# Reading a nanobody interface, side chain by side chain

The starting design is a 123-residue nanobody that rests all three CDR loops against its target, a polymerase beta nucleotidyltransferase domain-containing protein from Bacteroidota. The structures here are modelled, so every effect on binding is a prediction rather than a measurement.

Target sequence: MISQIRDHSEEIKMICKDHFVSKLFLFGSAVNGVFKPESDLDFAVLFSEKLTPLEHGEAFFSLQNALEKLFGRKVDLISYRVVKNPIFKEELDKTKITLYAA

Starting nanobody: EVQLLESGGGEVQPGGSLRLSCAASGFTFAIYQMSWYRQAPGKQREWVSTIITPRYTFYAESVKGRFTISRDNAKNTLYLQMSSLRAEDTAVYYCARSIDGDGDGFDEDDYVWGQGTLVTVKP

The predicted pose of the binder on its target:
């Protein structure tokens, strides 16, 4: 699954540029090896610091839709900057794979 | 204006159940991590539970198996279903939204807070 996602690197780059993305990460079952055919793809996104709250919400949902269309499956998208739970943040930071960096 | 308004607190007997609600407004609810915290008199505010998405929920060990966090993004509402309540669950319960920015999640400044709702479990 990771290699299939990396095969879309140019599309991911264009989508990220269009949505003010600073970094995009893959995590969850696609990375840790517990991945079923029905599993959603899990991405974490770090947007540009210059986004207003309204732009943040618009970019978030538009990015989620774009990734779902690109990969043809449901996407769980998490805005990295708002993740504060220490248990989840530590696991995310240990396991995430960078797909795009501006 | 970001606002978080908790409701559903009250008095309950040991072993009883309550469902807390937190009505959110003034921000795009669906994108934020949401949490419940609680504070008993004379004690520090204690993390209870966090929901990031319906697939990513987390609980303090003391409430695991008894409390269920959920959210309804269409209604901009966060919930905490509490069951098998004990005297030590008596506290003011707070809804919390994470801030947009840097933070470890350990400081009160990492969150926007509601006013709280009181849960009293009688002996």

Numbering is sequential along each chain, and residues are the nanobody's unless marked as the target's. CDR1 leans on a target helix bearing H56, G57, F60 and F61. CDR2 covers the hydrophobic target residues I78, I87 and F88, while its R55 forms salt bridges with target D40, D42 and D76. Q33 and CDR3 hold the target stretch from V82 to P86.

Each candidate is made from, and compared with, the best design so far, called the parent sequence.

## D100I and D102S

In CDR3, D100 grazes target H56, R81 and V82, and D102 grazes target K84. Do D100I and D102S together help or harm binding?

Prediction: They harm it greatly. No reliable pose emerges, so contacts cannot explain the loss, and neither replacement can be blamed alone.

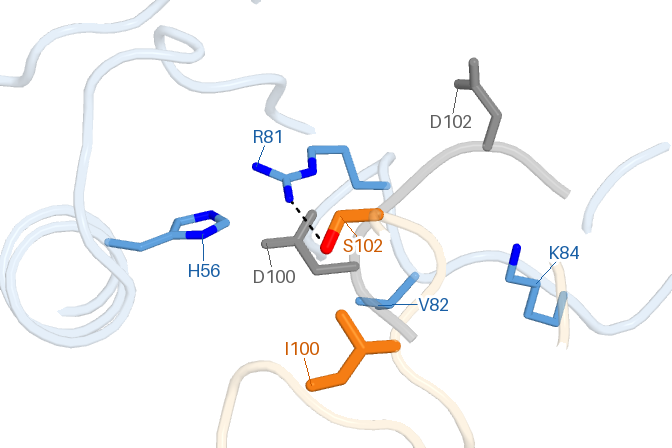
D100I and D102S beside target H56, R81, V82 and K84, with old side chains gray, new ones orange and target residues blue. Dashes in these pictures mark polar contacts in a single prediction; the description keeps to bonds found in a majority of the models.

## F58Y

F58 in CDR2 lies against target I87 and F88. Does the F58Y candidate bind less or more avidly than the parent sequence?

Prediction: More avidly, and F58Y is carried forward. The ring keeps both partners, and G101 gains a backbone hydrogen bond to target R81. Tyrosine adds a hydroxyl without sacrificing aromatic packing, though its local contacts do not explain the gain.

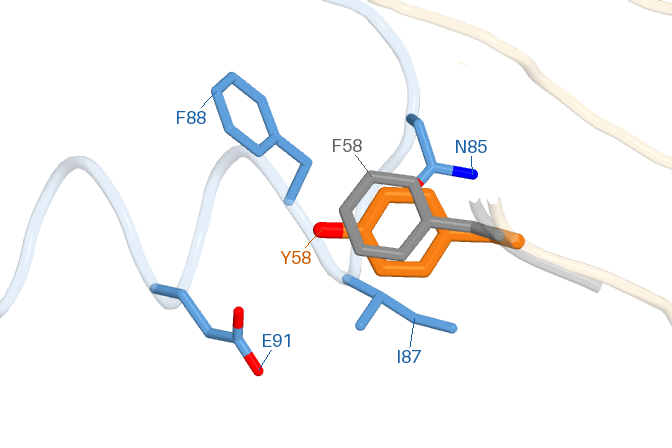
F58Y with target N85, I87, F88 and E91.

## G101L

The backbone of G101 in CDR3 hydrogen-bonds to target R81 and K84. Would G101L disrupt binding?

Prediction: Yes, binding is disrupted. Leucine finds no lasting partner, and S98's bond to target V82 and Y111's packing against target K84 also go. Glycine's flexibility probably lets this loop fit closely.

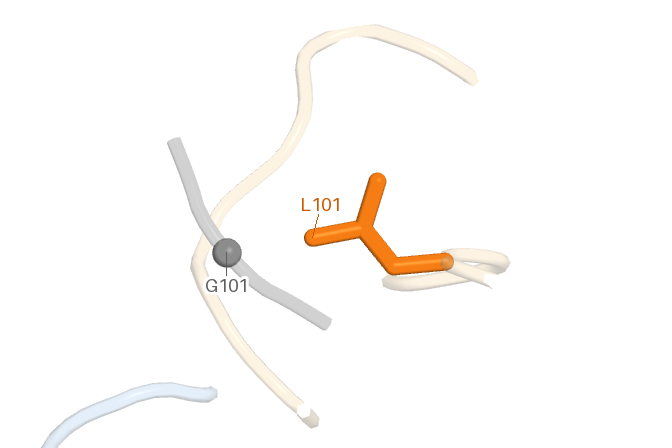
G101L, with the old binder laid onto the new pose and no target residue near enough to draw.

## D100S

D100 now rests against target R81. Does D100S favour binding or disfavour it?

Prediction: Neither, it seems, so D100 stays. Serine only brushes target R81, V82 and K84, while the I99 backbone gains a hydrogen bond to that lysine. The charge at position 100 appears dispensable.

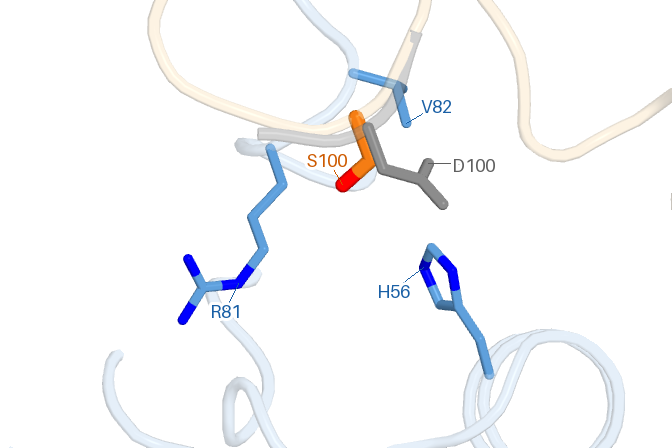
D100S with target H56, R81 and V82.

## S98L

S98 in CDR3 hydrogen-bonds to the backbone of target V82 and touches target K84. Where does S98L stand relative to the parent sequence?

Prediction: Behind it. Leucine still meets target K84 but cannot make serine's bond, and G101, F106 and Y111 lose contacts too. The hydroxyl may anchor the surrounding loop.

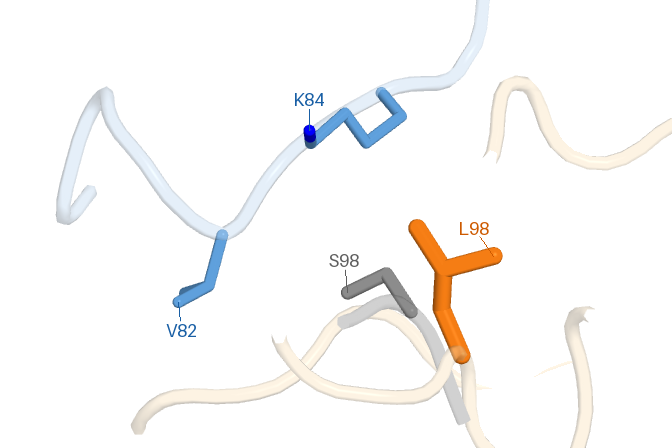
S98L with target V82 and K84.

## S98M

Take the same serine, bonded to target V82 and lying against target K84. Would S98M tighten or loosen the grip?

Prediction: Loosen it. The pose is too uncertain to read, but methionine also lacks a hydroxyl, which suggests the same explanation.

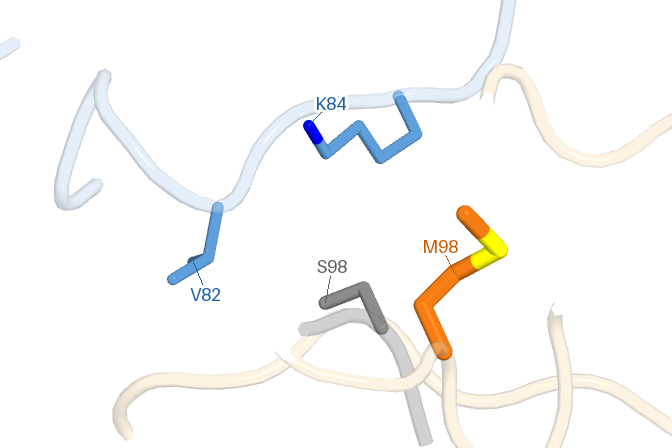
S98M with target V82 and K84.

## I99R

I99 in CDR3 only skims target R81, V82 and K84. Does I99R help or harm binding?

Prediction: It helps, and I99R joins the parent sequence. R99 hydrogen-bonds to target K84 through its own backbone. The benefit may therefore be indirect, with a polar side chain suiting a loosely packed site and letting the loop settle.

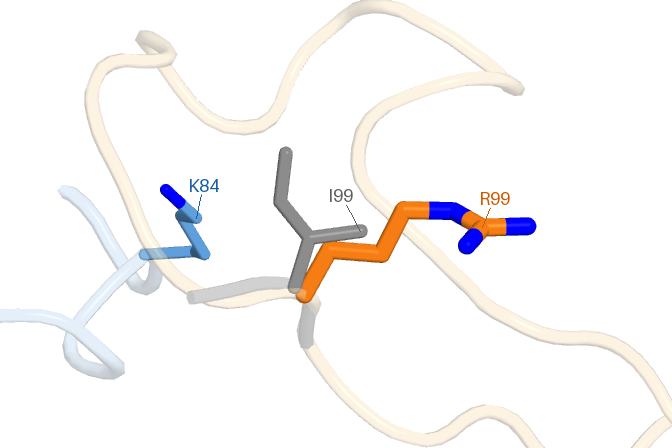
I99R with target K84.

## Y32R

Y32 in CDR1 sits against target V82. Does the Y32R candidate bind less or more avidly?

Prediction: Far less avidly. Arginine still reaches that valine, but R55 loses its salt bridge to target D40. A charged chain probably covers this nonpolar spot less well than a ring does.

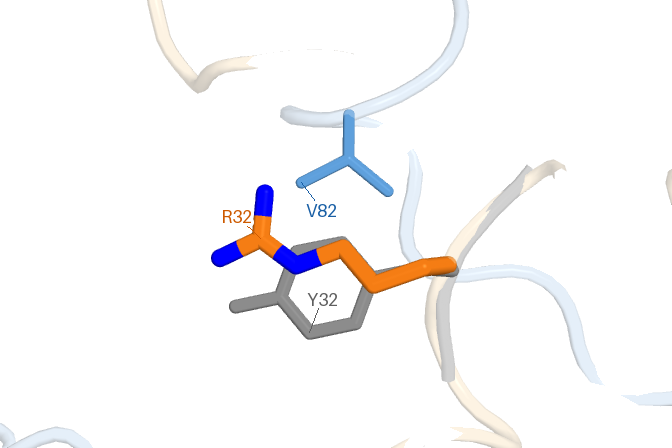
Y32R with target V82.

## Q33L

Q33 in CDR1 nestles against target K84 and N85 and hydrogen-bonds to their backbone. Would Q33L disrupt binding?

Prediction: Yes, severely. There is no dependable pose to inspect, but leucine's side chain cannot hydrogen-bond, which likely leaves that target backbone without a partner.

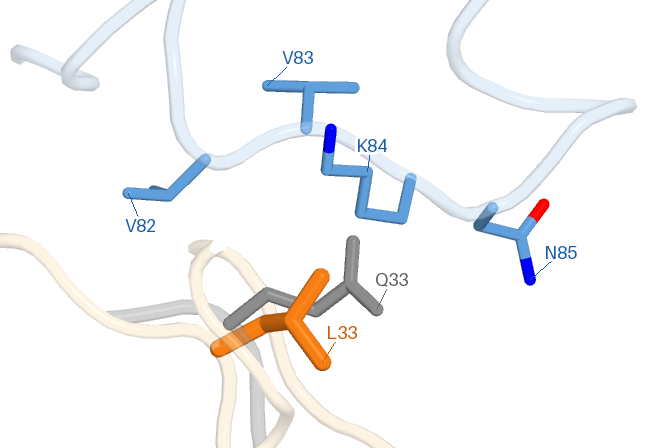
Q33L with target V82, V83, K84 and N85.

## Y111G

Y111 in CDR3 presses against target K84. Does Y111G favour binding or disfavour it?

Prediction: It strongly disfavours it. Glycine makes no stable contact, and G101 loses its bond to target K84. The ring may hold that lysine where the CDR3 backbone can reach it.

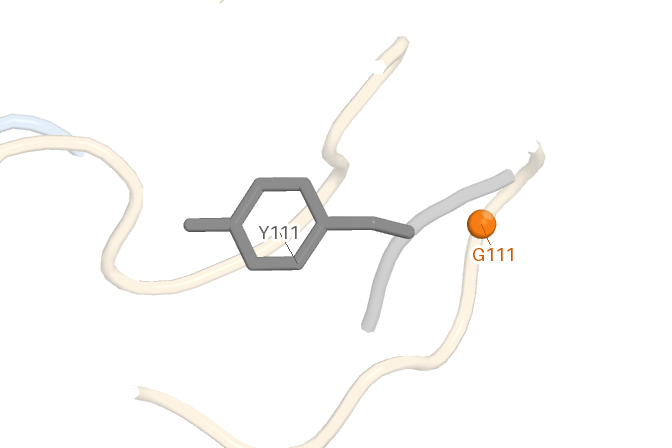
Y111G, with the old binder overlaid on the new pose and no target residue close enough to show.

## Q33E and F106D

Q33 bonds to the backbone of target K84 and N85, while F106 in CDR3 touches target P86. Where does a candidate with Q33E and F106D stand relative to the parent sequence?

Prediction: Ahead of it, and both replacements are kept. E33 preserves glutamine's contacts, while D106 has no settled partner. Added negative charge may suit the region around target R81 and K84, but neither replacement can be credited alone.

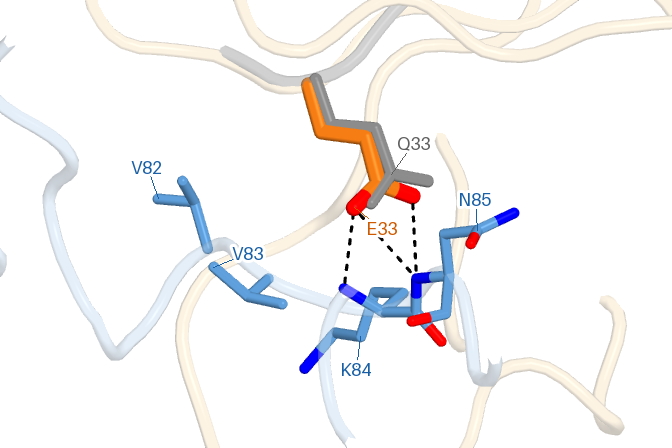
Q33E with target V82, V83, K84 and N85.

## I52M and R99E

I52 in CDR2 fits against target I78 and F88, and the R99 backbone bonds to target K84. Would I52M with R99E tighten or loosen the grip?

Prediction: Loosen it sharply. Methionine keeps both partners, but E99 merely grazes the target, and G101 and Y111 let go of target K84. Reversing the charge may unsettle an already acidic CDR3, although methionine could share the blame.

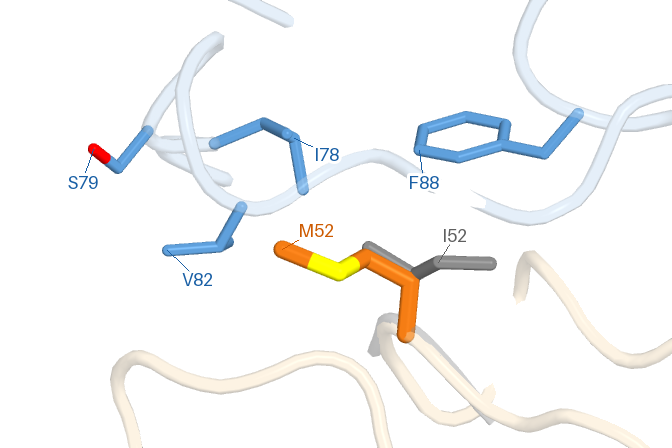
I52M with target I78, S79, V82 and F88.

## I52A

Now consider I52 alone, spanning target I78 and F88. Does I52A help or harm binding?

Prediction: It harms it. Alanine touches target F88 but no longer target I78, probably because it is too short to fill this hydrophobic space.

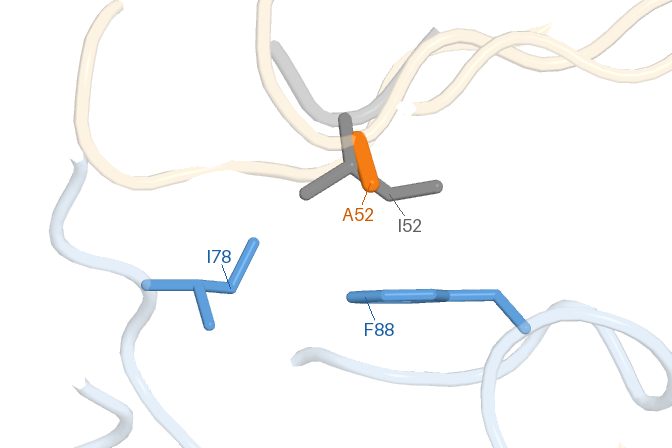
I52A with target I78 and F88.

## Y56K

Y56 in CDR2 lies against target F27, D42 and F88 and hydrogen-bonds to the aspartate. Does the Y56K candidate bind less or more avidly?

Prediction: Less avidly. Lysine still touches both phenylalanines and even forms salt bridges with target D42 and D76. These apparently fail to repay the lost ring and the cost of drawing a charge out of water.

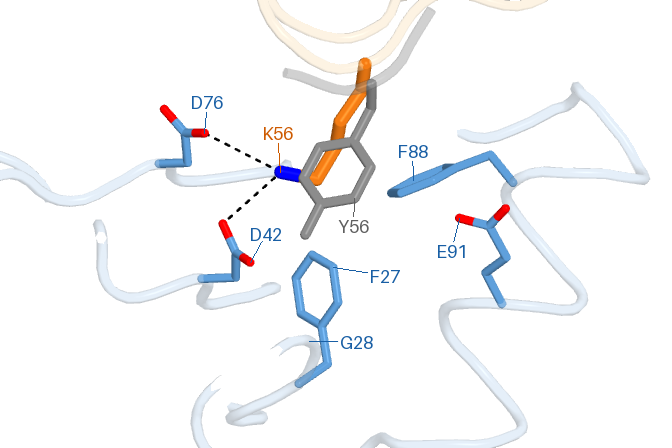
Y56K with target F27, G28, D42, D76, F88 and E91.

## Y111L

Return to Y111, resting on target K84. Would Y111L disrupt binding?

Prediction: Yes, badly. Leucine makes no persistent contact, and the R99 and G101 backbones both lose their bonds to that lysine. Together with Y111G, this suggests that tyrosine supplies something hydrophobic bulk alone cannot, perhaps its flat face.

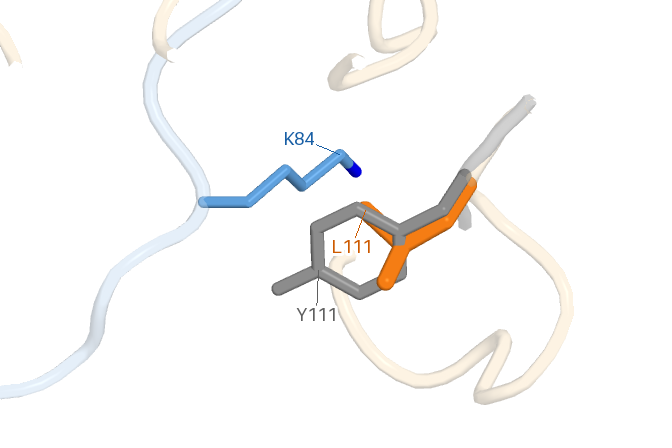
Y111L with target K84.

## S98G

S98 still bonds to target V82 and touches target K84. Does S98G favour binding or disfavour it?

Prediction: It disfavours it. Glycine hardly reaches target K84, Y111 slips off that lysine, and G101 loses its bond to target R81. Since smaller and larger residues both fall behind, the missing hydroxyl is the likeliest common cause.

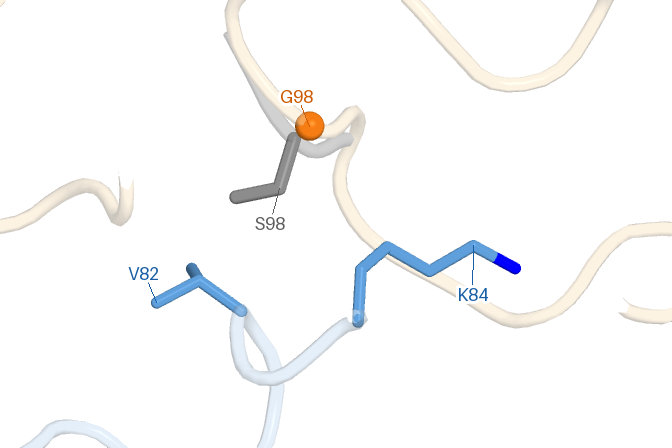
S98G with target V82 and K84.

## Y58R

In the current parent sequence, Y58 covers target I87 and F88 and also hydrogen-bonds to target E91. Where does the Y58R candidate stand?

Prediction: Far behind. Arginine keeps target I87 and forms a salt bridge with target E91, but loses target F88. As at position 56, a charge pair seems a poor trade for aromatic packing.

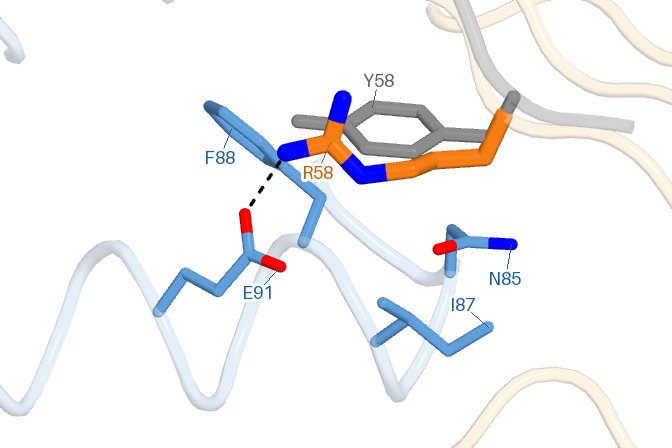
Y58R with target N85, I87, F88 and E91.

## E33L and T50K

E33 bonds to the backbone of target K84 and N85, and T50 in CDR2 touches and hydrogen-bonds to the same asparagine. Would E33L with T50K tighten or loosen the grip?

Prediction: Loosen it greatly. No trustworthy pose remains. Lost hydrogen bonds are a plausible cause, echoing Q33L, but the lysine's share is unknown.

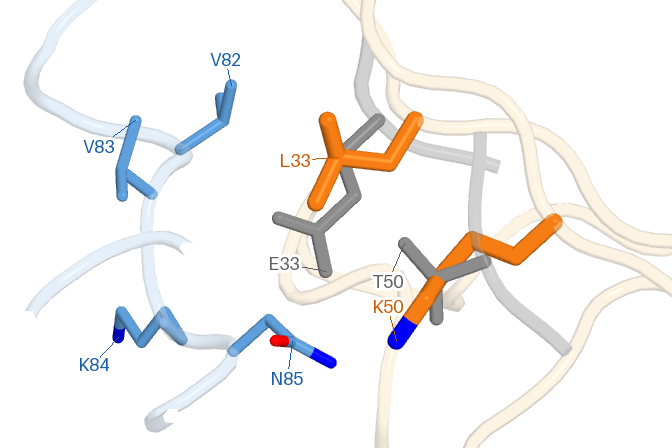
E33L and T50K with target V82, V83, K84 and N85.

## What this target wants from a binder

The best design carries Q33E, F58Y, I99R and F106D. It is predicted to bind far better than the start, through a confidently modelled interface.

Final nanobody: EVQLLESGGGEVQPGGSLRLSCAASGFTFAIYEMSWYRQAPGKQREWVSTIITPRYTYYAESVKGRFTISRDNAKNTLYLQMSSLRAEDTAVYYCARSRDGDGDGDDEDDYVWGQGTLVTVKP

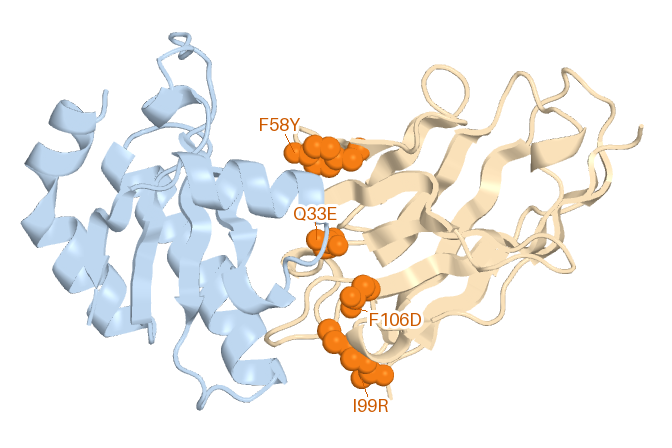
The whole final complex, with the target pale blue, the binder pale orange and side chains that differ from the start as orange spheres.

Along target R81 to N85, the predictions favour hydrogen bonding from glutamate or glutamine at binder position 33, serine at 98, and the backbones of arginine at 99 and glycine at 101. Tyrosine at 32 covers target V82, and tyrosine at 111 supports target K84.

Around target F88, they favour a substantial hydrophobic side chain such as isoleucine at 52, with tyrosines at 56 and 58 that both pack and hydrogen-bond. R55's salt bridges and the helix contacts of T28, A30 and I31 persist in the model, though no candidate tests them directly.

The predictions argue against leucine at 33 or 101, against losing the hydroxyl at 98 or the ring at 111, and against shrinking 52. They also disfavour swapping the tyrosines at 32, 56 or 58 for positive side chains, even where a new salt bridge is on offer.